Interviewer: The minibinder covers a helical surface of the HTH-type transcriptional repressor ComR, where charged side chains surround alanines and a tryptophan.

The target is: MARPRKFDETQAVEAAMRAFWAHGYEATSTEELCAATGIGRSSIYNTFKSKHDLFQKALRHYMDAANARTAELFESGLPVQEKVATLFARIVAEEAEDGIGCLVVNTGVELAPRDPEVAEILRRDYRWRLETLRAAFDKGRRDGDIAAERDPVELAHFVIATVSGMRVAARSGAGRPALEAIAAGALHAL

The starting binder, our first baseline, is: RRLSDARFALVLYRALDELPESDDPDEIADAFRRFGEYFGIDPELVADALERFRRNPEETIRRRRQ

What kind of evidence do we have?

Designer: Every structure and outcome here is a computed prediction, with nothing measured in an assay.

Interviewer: Binder Phe39, in helix 2, rests against target Asp64 and Ala68. Is F39N a good or bad idea?

Designer: Bad; predicted binding drops, and no reliable pose emerges. Asparagine probably cannot replace the ring's broad packing surface.

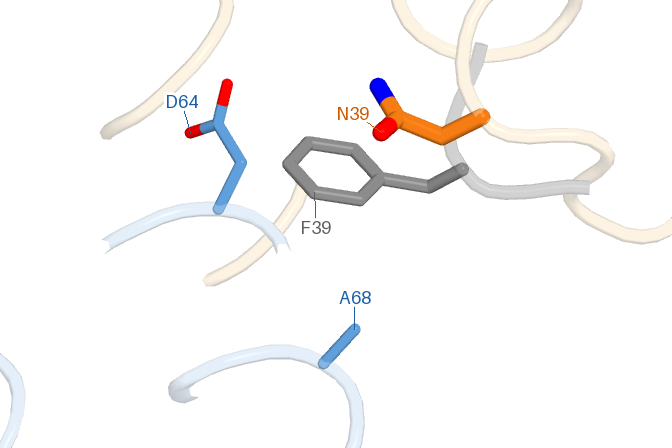
F39N near target Asp64 and Ala68, with the old side chain gray, the new one orange and target residues blue. Throughout, dashed lines are the polar contacts of just the one model drawn; the text counts only contacts that most of the models share.

Interviewer: In helix 1, Ala6 makes a backbone hydrogen bond with target Trp128, while Arg7 and Arg14 form salt bridges with target Glu75 and Asp64. Would binding suffer with A6V/R7H/R14E?

Designer: Yes, it is predicted to suffer. The new contacts are uncertain, but losing both arginines plausibly costs both bridges.

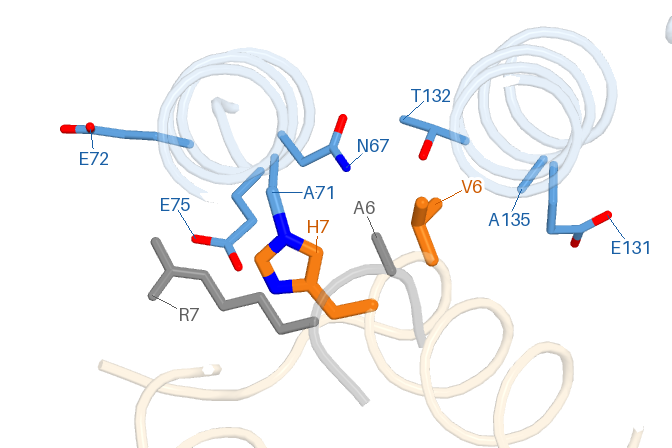
R7H and A6V near target Ala71, Glu75 and Thr132.

Interviewer: R7K/R14L/R65W replaces those same arginines, plus Arg65, which sits near the like-charged target Arg124. What's the likely effect?

Designer: Likely a loss in binding, with no dependable placement. Leucine cannot pair with target Asp64, which may outweigh any relief from repulsion.

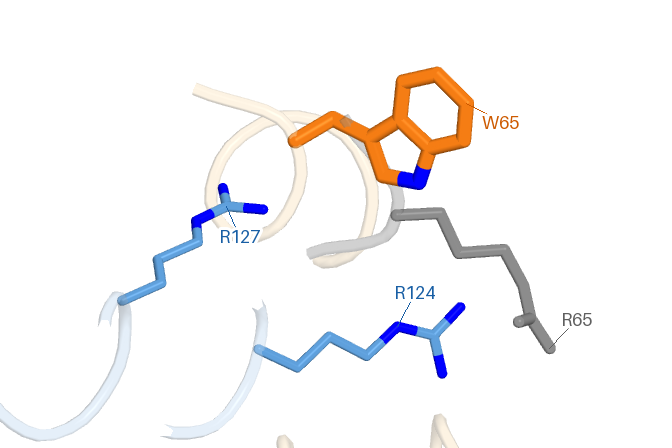
R65W near target Arg124 and Arg127.

Interviewer: Tyr13 and the Gln66 backbone hydrogen-bond to target Arg127. Tyr13 also leans on target Trp128, and Tyr38 hydrogen-bonds to target Asp64. Suppose Y13M/Y38R/Q66R were present. Would this be a poorer binder?

Designer: Yes, a poorer one in the predictions. Its pose is unresolved, though losing both tyrosines' rings and hydroxyls could be responsible.

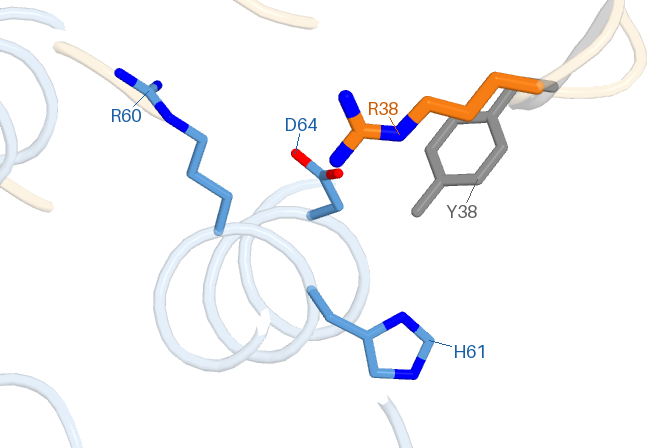
Y38R near target Arg60, His61 and Asp64.

Interviewer: Y13D/Y38S/D48E changes those tyrosines along with Asp48, which has no steady target contact. Would it bind better or worse?

Designer: Worse, as modelled, and without a trustworthy pose. Short polar side chains presumably cover less of the target than tyrosines do.

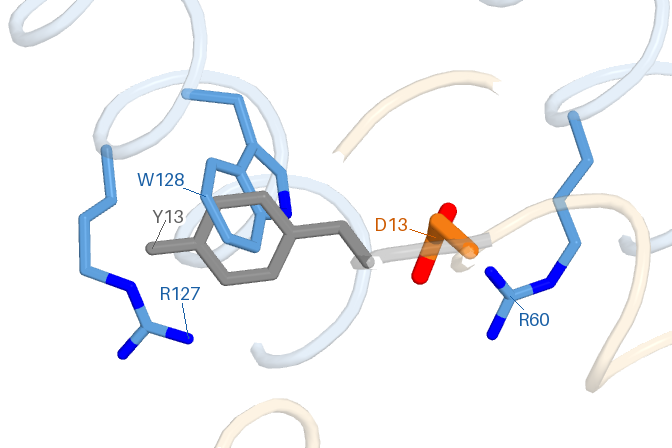
Y13D near target Arg60, Arg127 and Trp128.

Interviewer: Arg7 pairs with target Glu75, Phe39 covers target Asp64 and Ala68, and Arg63 has a backbone hydrogen bond with target Arg127. Is R7A/F39K/R63Y a good idea?

Designer: A bad one; computed binding falls. The geometry is uncertain, but giving up a salt bridge and aromatic packing together could explain it.

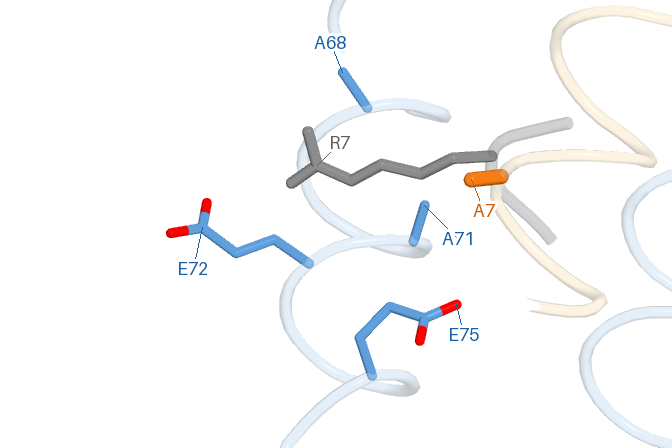
R7A near target Ala71, Glu72 and Glu75.

Interviewer: Ala9, in helix 1, only grazes target Trp128. If A9R were made, would binding suffer?

Designer: No, predicted binding improves greatly, and this candidate becomes the baseline. Arg9 lies against target Trp128 and Glu131 and hydrogen-bonds to target Thr132. Its length probably reaches surface that alanine cannot, while its charge suits the glutamate.

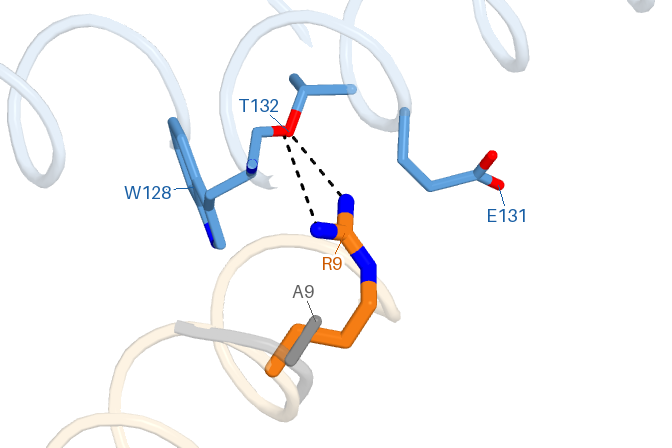
A9R near target Trp128, Glu131 and Thr132.

Interviewer: With Arg9 in place, Phe39 still rests on target Asp64. What's the likely effect of F39N now?

Designer: Likely a large loss, with no settled pose. Arg9 apparently cannot make up for the missing ring.

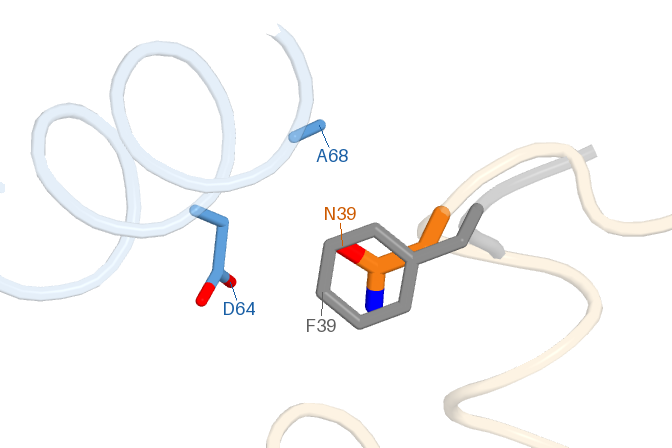
F39N near target Asp64 and Ala68.

Interviewer: Arg7 touches target Glu72 and Glu75, Phe39 meets target Asp64, and Arg65 brushes target Arg124. Would R7Y/F39H/R65Y make a poorer binder?

Designer: Yes, a far poorer one is predicted, and its contacts are unclear. Tyrosine at 7 lacks the charge to pair with glutamate, and histidine may pack less well than phenylalanine.

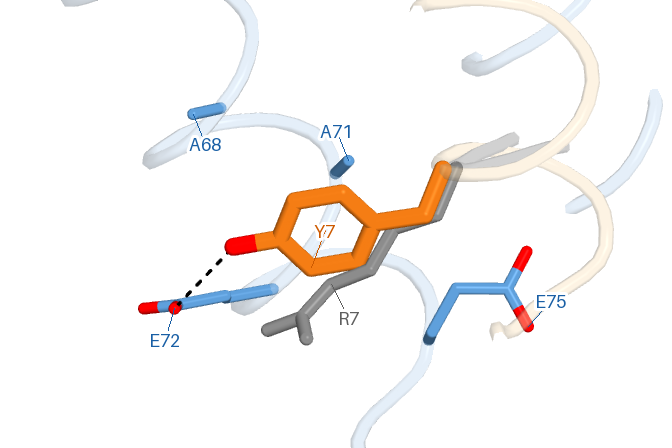
R7Y near target Ala71, Glu72 and Glu75.

Interviewer: Arg14 bridges to target Asp64 but also lies against the positive target Arg60. Is binding better or worse after R14G?

Designer: Much worse, by prediction, with no reliable placement. Glycine removes the bridge and packing and may loosen the helix, apparently costing more than the nearby like charge does.

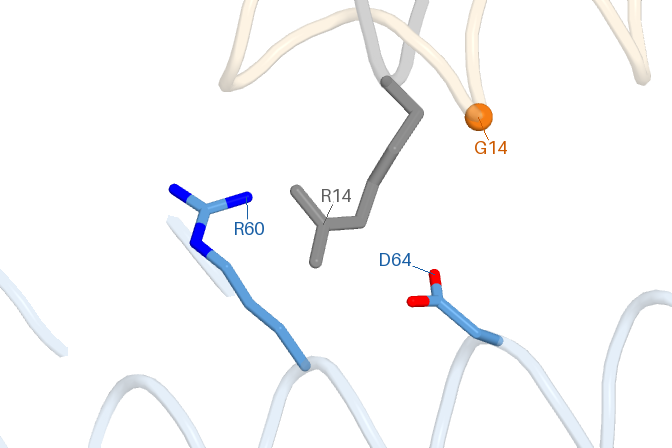
R14G near target Arg60 and Asp64.

Interviewer: Ala6 contacts target Ala71 and Trp128, and Asp17 bridges to target Arg60 and Arg124. A6I/D17E: good idea or bad?

Designer: Good; predicted affinity rises, and both edits join the baseline. Ile6 nestles among target Ala71, Phe74, Glu75, Trp128 and Thr132. Glu17 keeps both bridges and adds packing against those arginines. Fuller packing probably helps, though neither edit can be credited alone.

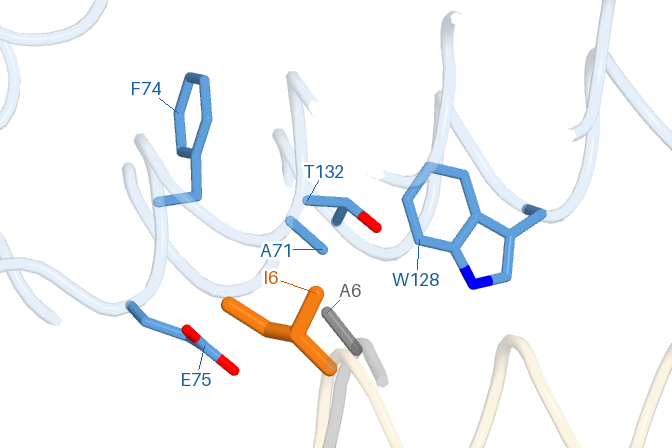
A6I near target Ala71, Phe74, Glu75, Trp128 and Thr132.

Interviewer: Arg14 still pairs with target Asp64, and the Arg63 backbone bonds to target Arg127. Would binding suffer with R14V/R63E?

Designer: Yes, it is expected to suffer badly. No clear pose emerges, but the result fits the other replacements of Arg14, all of which remove its positive charge.

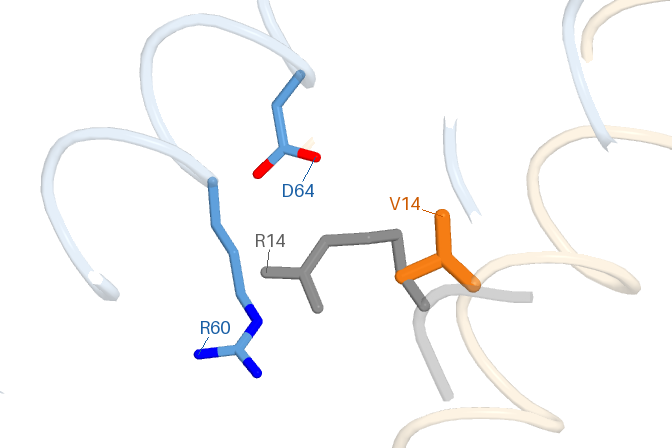
R14V near target Arg60 and Asp64.

Interviewer: Tyr13 lies against target Arg124 and Trp128, Glu17 bridges to target Arg60 and Arg124, and Ala49 in helix 3 has no lasting target contact. What's the likely effect of Y13H/E17D/A49G?

Designer: Likely a gain, making this candidate the baseline. His13 keeps the same packing partners, Asp17 keeps both bridges, and Gly49 stays out of steady contact. Phe39 picks up target Ala68, while Arg7 and Arg9 lose some packing. These contacts don't clearly explain the gain.

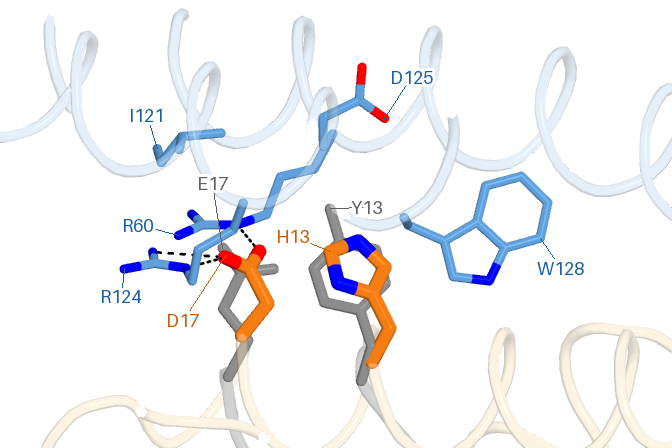
E17D and Y13H near target Arg60, Arg124 and Trp128.

Interviewer: Ile6 now covers target Ala71, Phe74 and Glu75, Arg9 reaches target Glu131 and Thr132, and Tyr38 bonds to target Asp64. Suppose I6S/R9A/Y38E were present. A poorer binder?

Designer: Yes, far poorer as computed, with its placement in doubt. Shortening positions 6 and 9 probably sacrifices packing, and Glu38 could repel target Asp64.

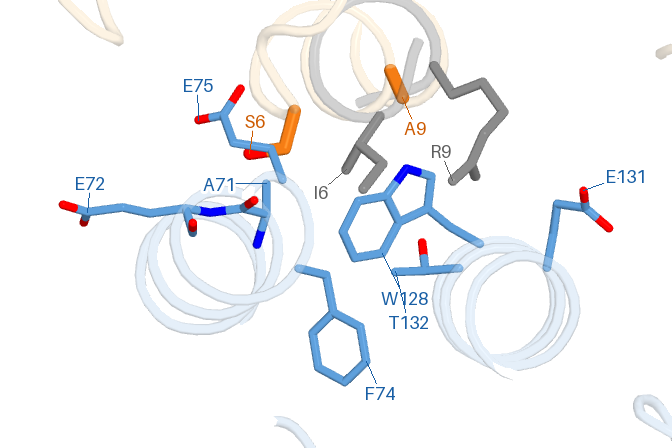
I6S and R9A near target Phe74, Trp128, Glu131 and Thr132.

Interviewer: R9Y/D17A replaces that same Arg9 and the aspartate bridging target Arg60 and Arg124. Better or worse?

Designer: Much worse in the predictions, with no convincing pose. Alanine cannot form salt bridges, and tyrosine may suit target Glu131 less than arginine does. Either could matter.

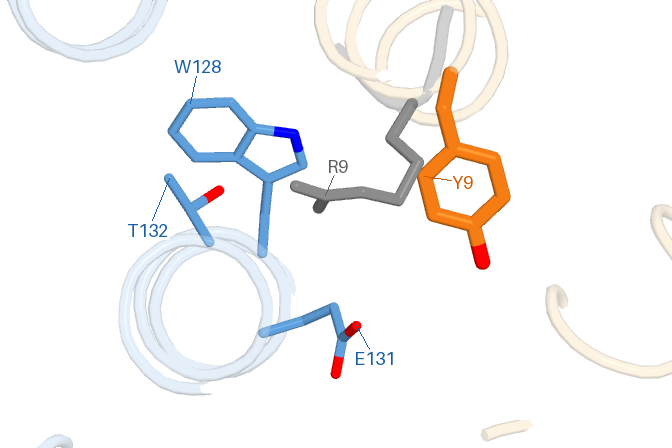
R9Y near target Trp128, Glu131 and Thr132.

Interviewer: His13 sits against target Arg124 and Trp128. Is H13I a good or bad idea?

Designer: Bad; modelled binding drops. Ile13 keeps target Trp128 but loses target Arg124, although Ile6 and Arg9 gain some packing. A flat ring with a polar group, as in histidine or tyrosine, may fit here better than a branched hydrocarbon.

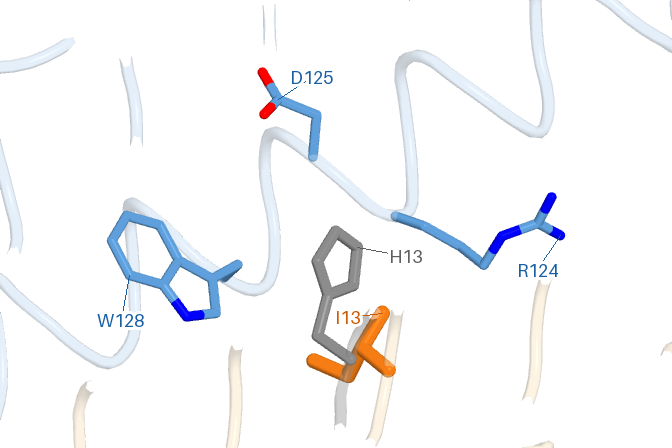
H13I near target Arg124, Asp125 and Trp128.

Interviewer: Phe39 covers target Asp64 and Ala68, while Arg65 and Gln66 only skim target Arg127. Would binding suffer with F39D/R65K/Q66M?

Designer: Yes, predicted binding suffers greatly. Asp39 just grazes target Thr10, outside the usual site, and Lys65 and Met66 make no stable contact. Tyr38 loses target Asp64, and His13 trades packing on target Trp128 for hydrogen bonds to target Arg124. Repulsion between Asp39 and target Asp64 may displace helix 2.

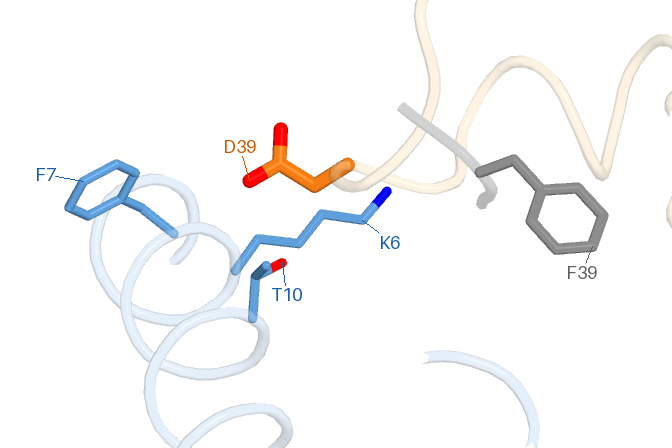
F39D with target Lys6, Phe7 and Thr10.

Interviewer: Which candidate ranks best overall?

Designer: The one carrying A6I/A9R/Y13H/A49G, with position 17 back at aspartate. It is predicted to bind far better than the start, with a confidently modelled interface.

Its sequence is: RRLSDIRFRLVLHRALDELPESDDPDEIADAFRRFGEYFGIDPELVADGLERFRRNPEETIRRRRQ

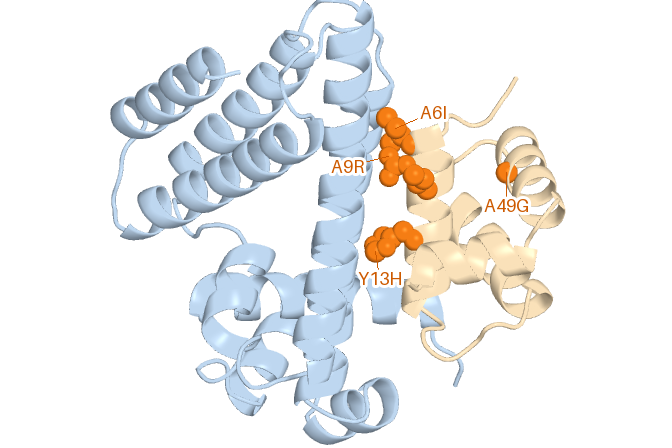
The final complex, with the target pale blue, the binder pale orange and side chains that differ from the start as orange spheres.

Interviewer: What does this target want from a binder?

Designer: The predictions favor a helix 1 that matches the target's charges: Arg7 for target Glu75, Arg14 for target Asp64, and an acid at 17 for target Arg60 and Arg124. Arg9, reaching target Glu131 and Thr132, gives the clearest gain from a single edit.

For packing, they favor Leu10 and a polar ring at 13 beside target Trp128, and isoleucine at 6 by target Ala71 and Phe74, though Leu10 is never varied and Ile6 never isolated. On helix 2, they favor the aromatic Tyr38 and Phe39 over target Asp64 and Ala68.

They argue against shortening the charged side chains that form salt bridges to the point of losing their charge, replacing Phe39 with a polar residue, or pointing acids toward target Asp64.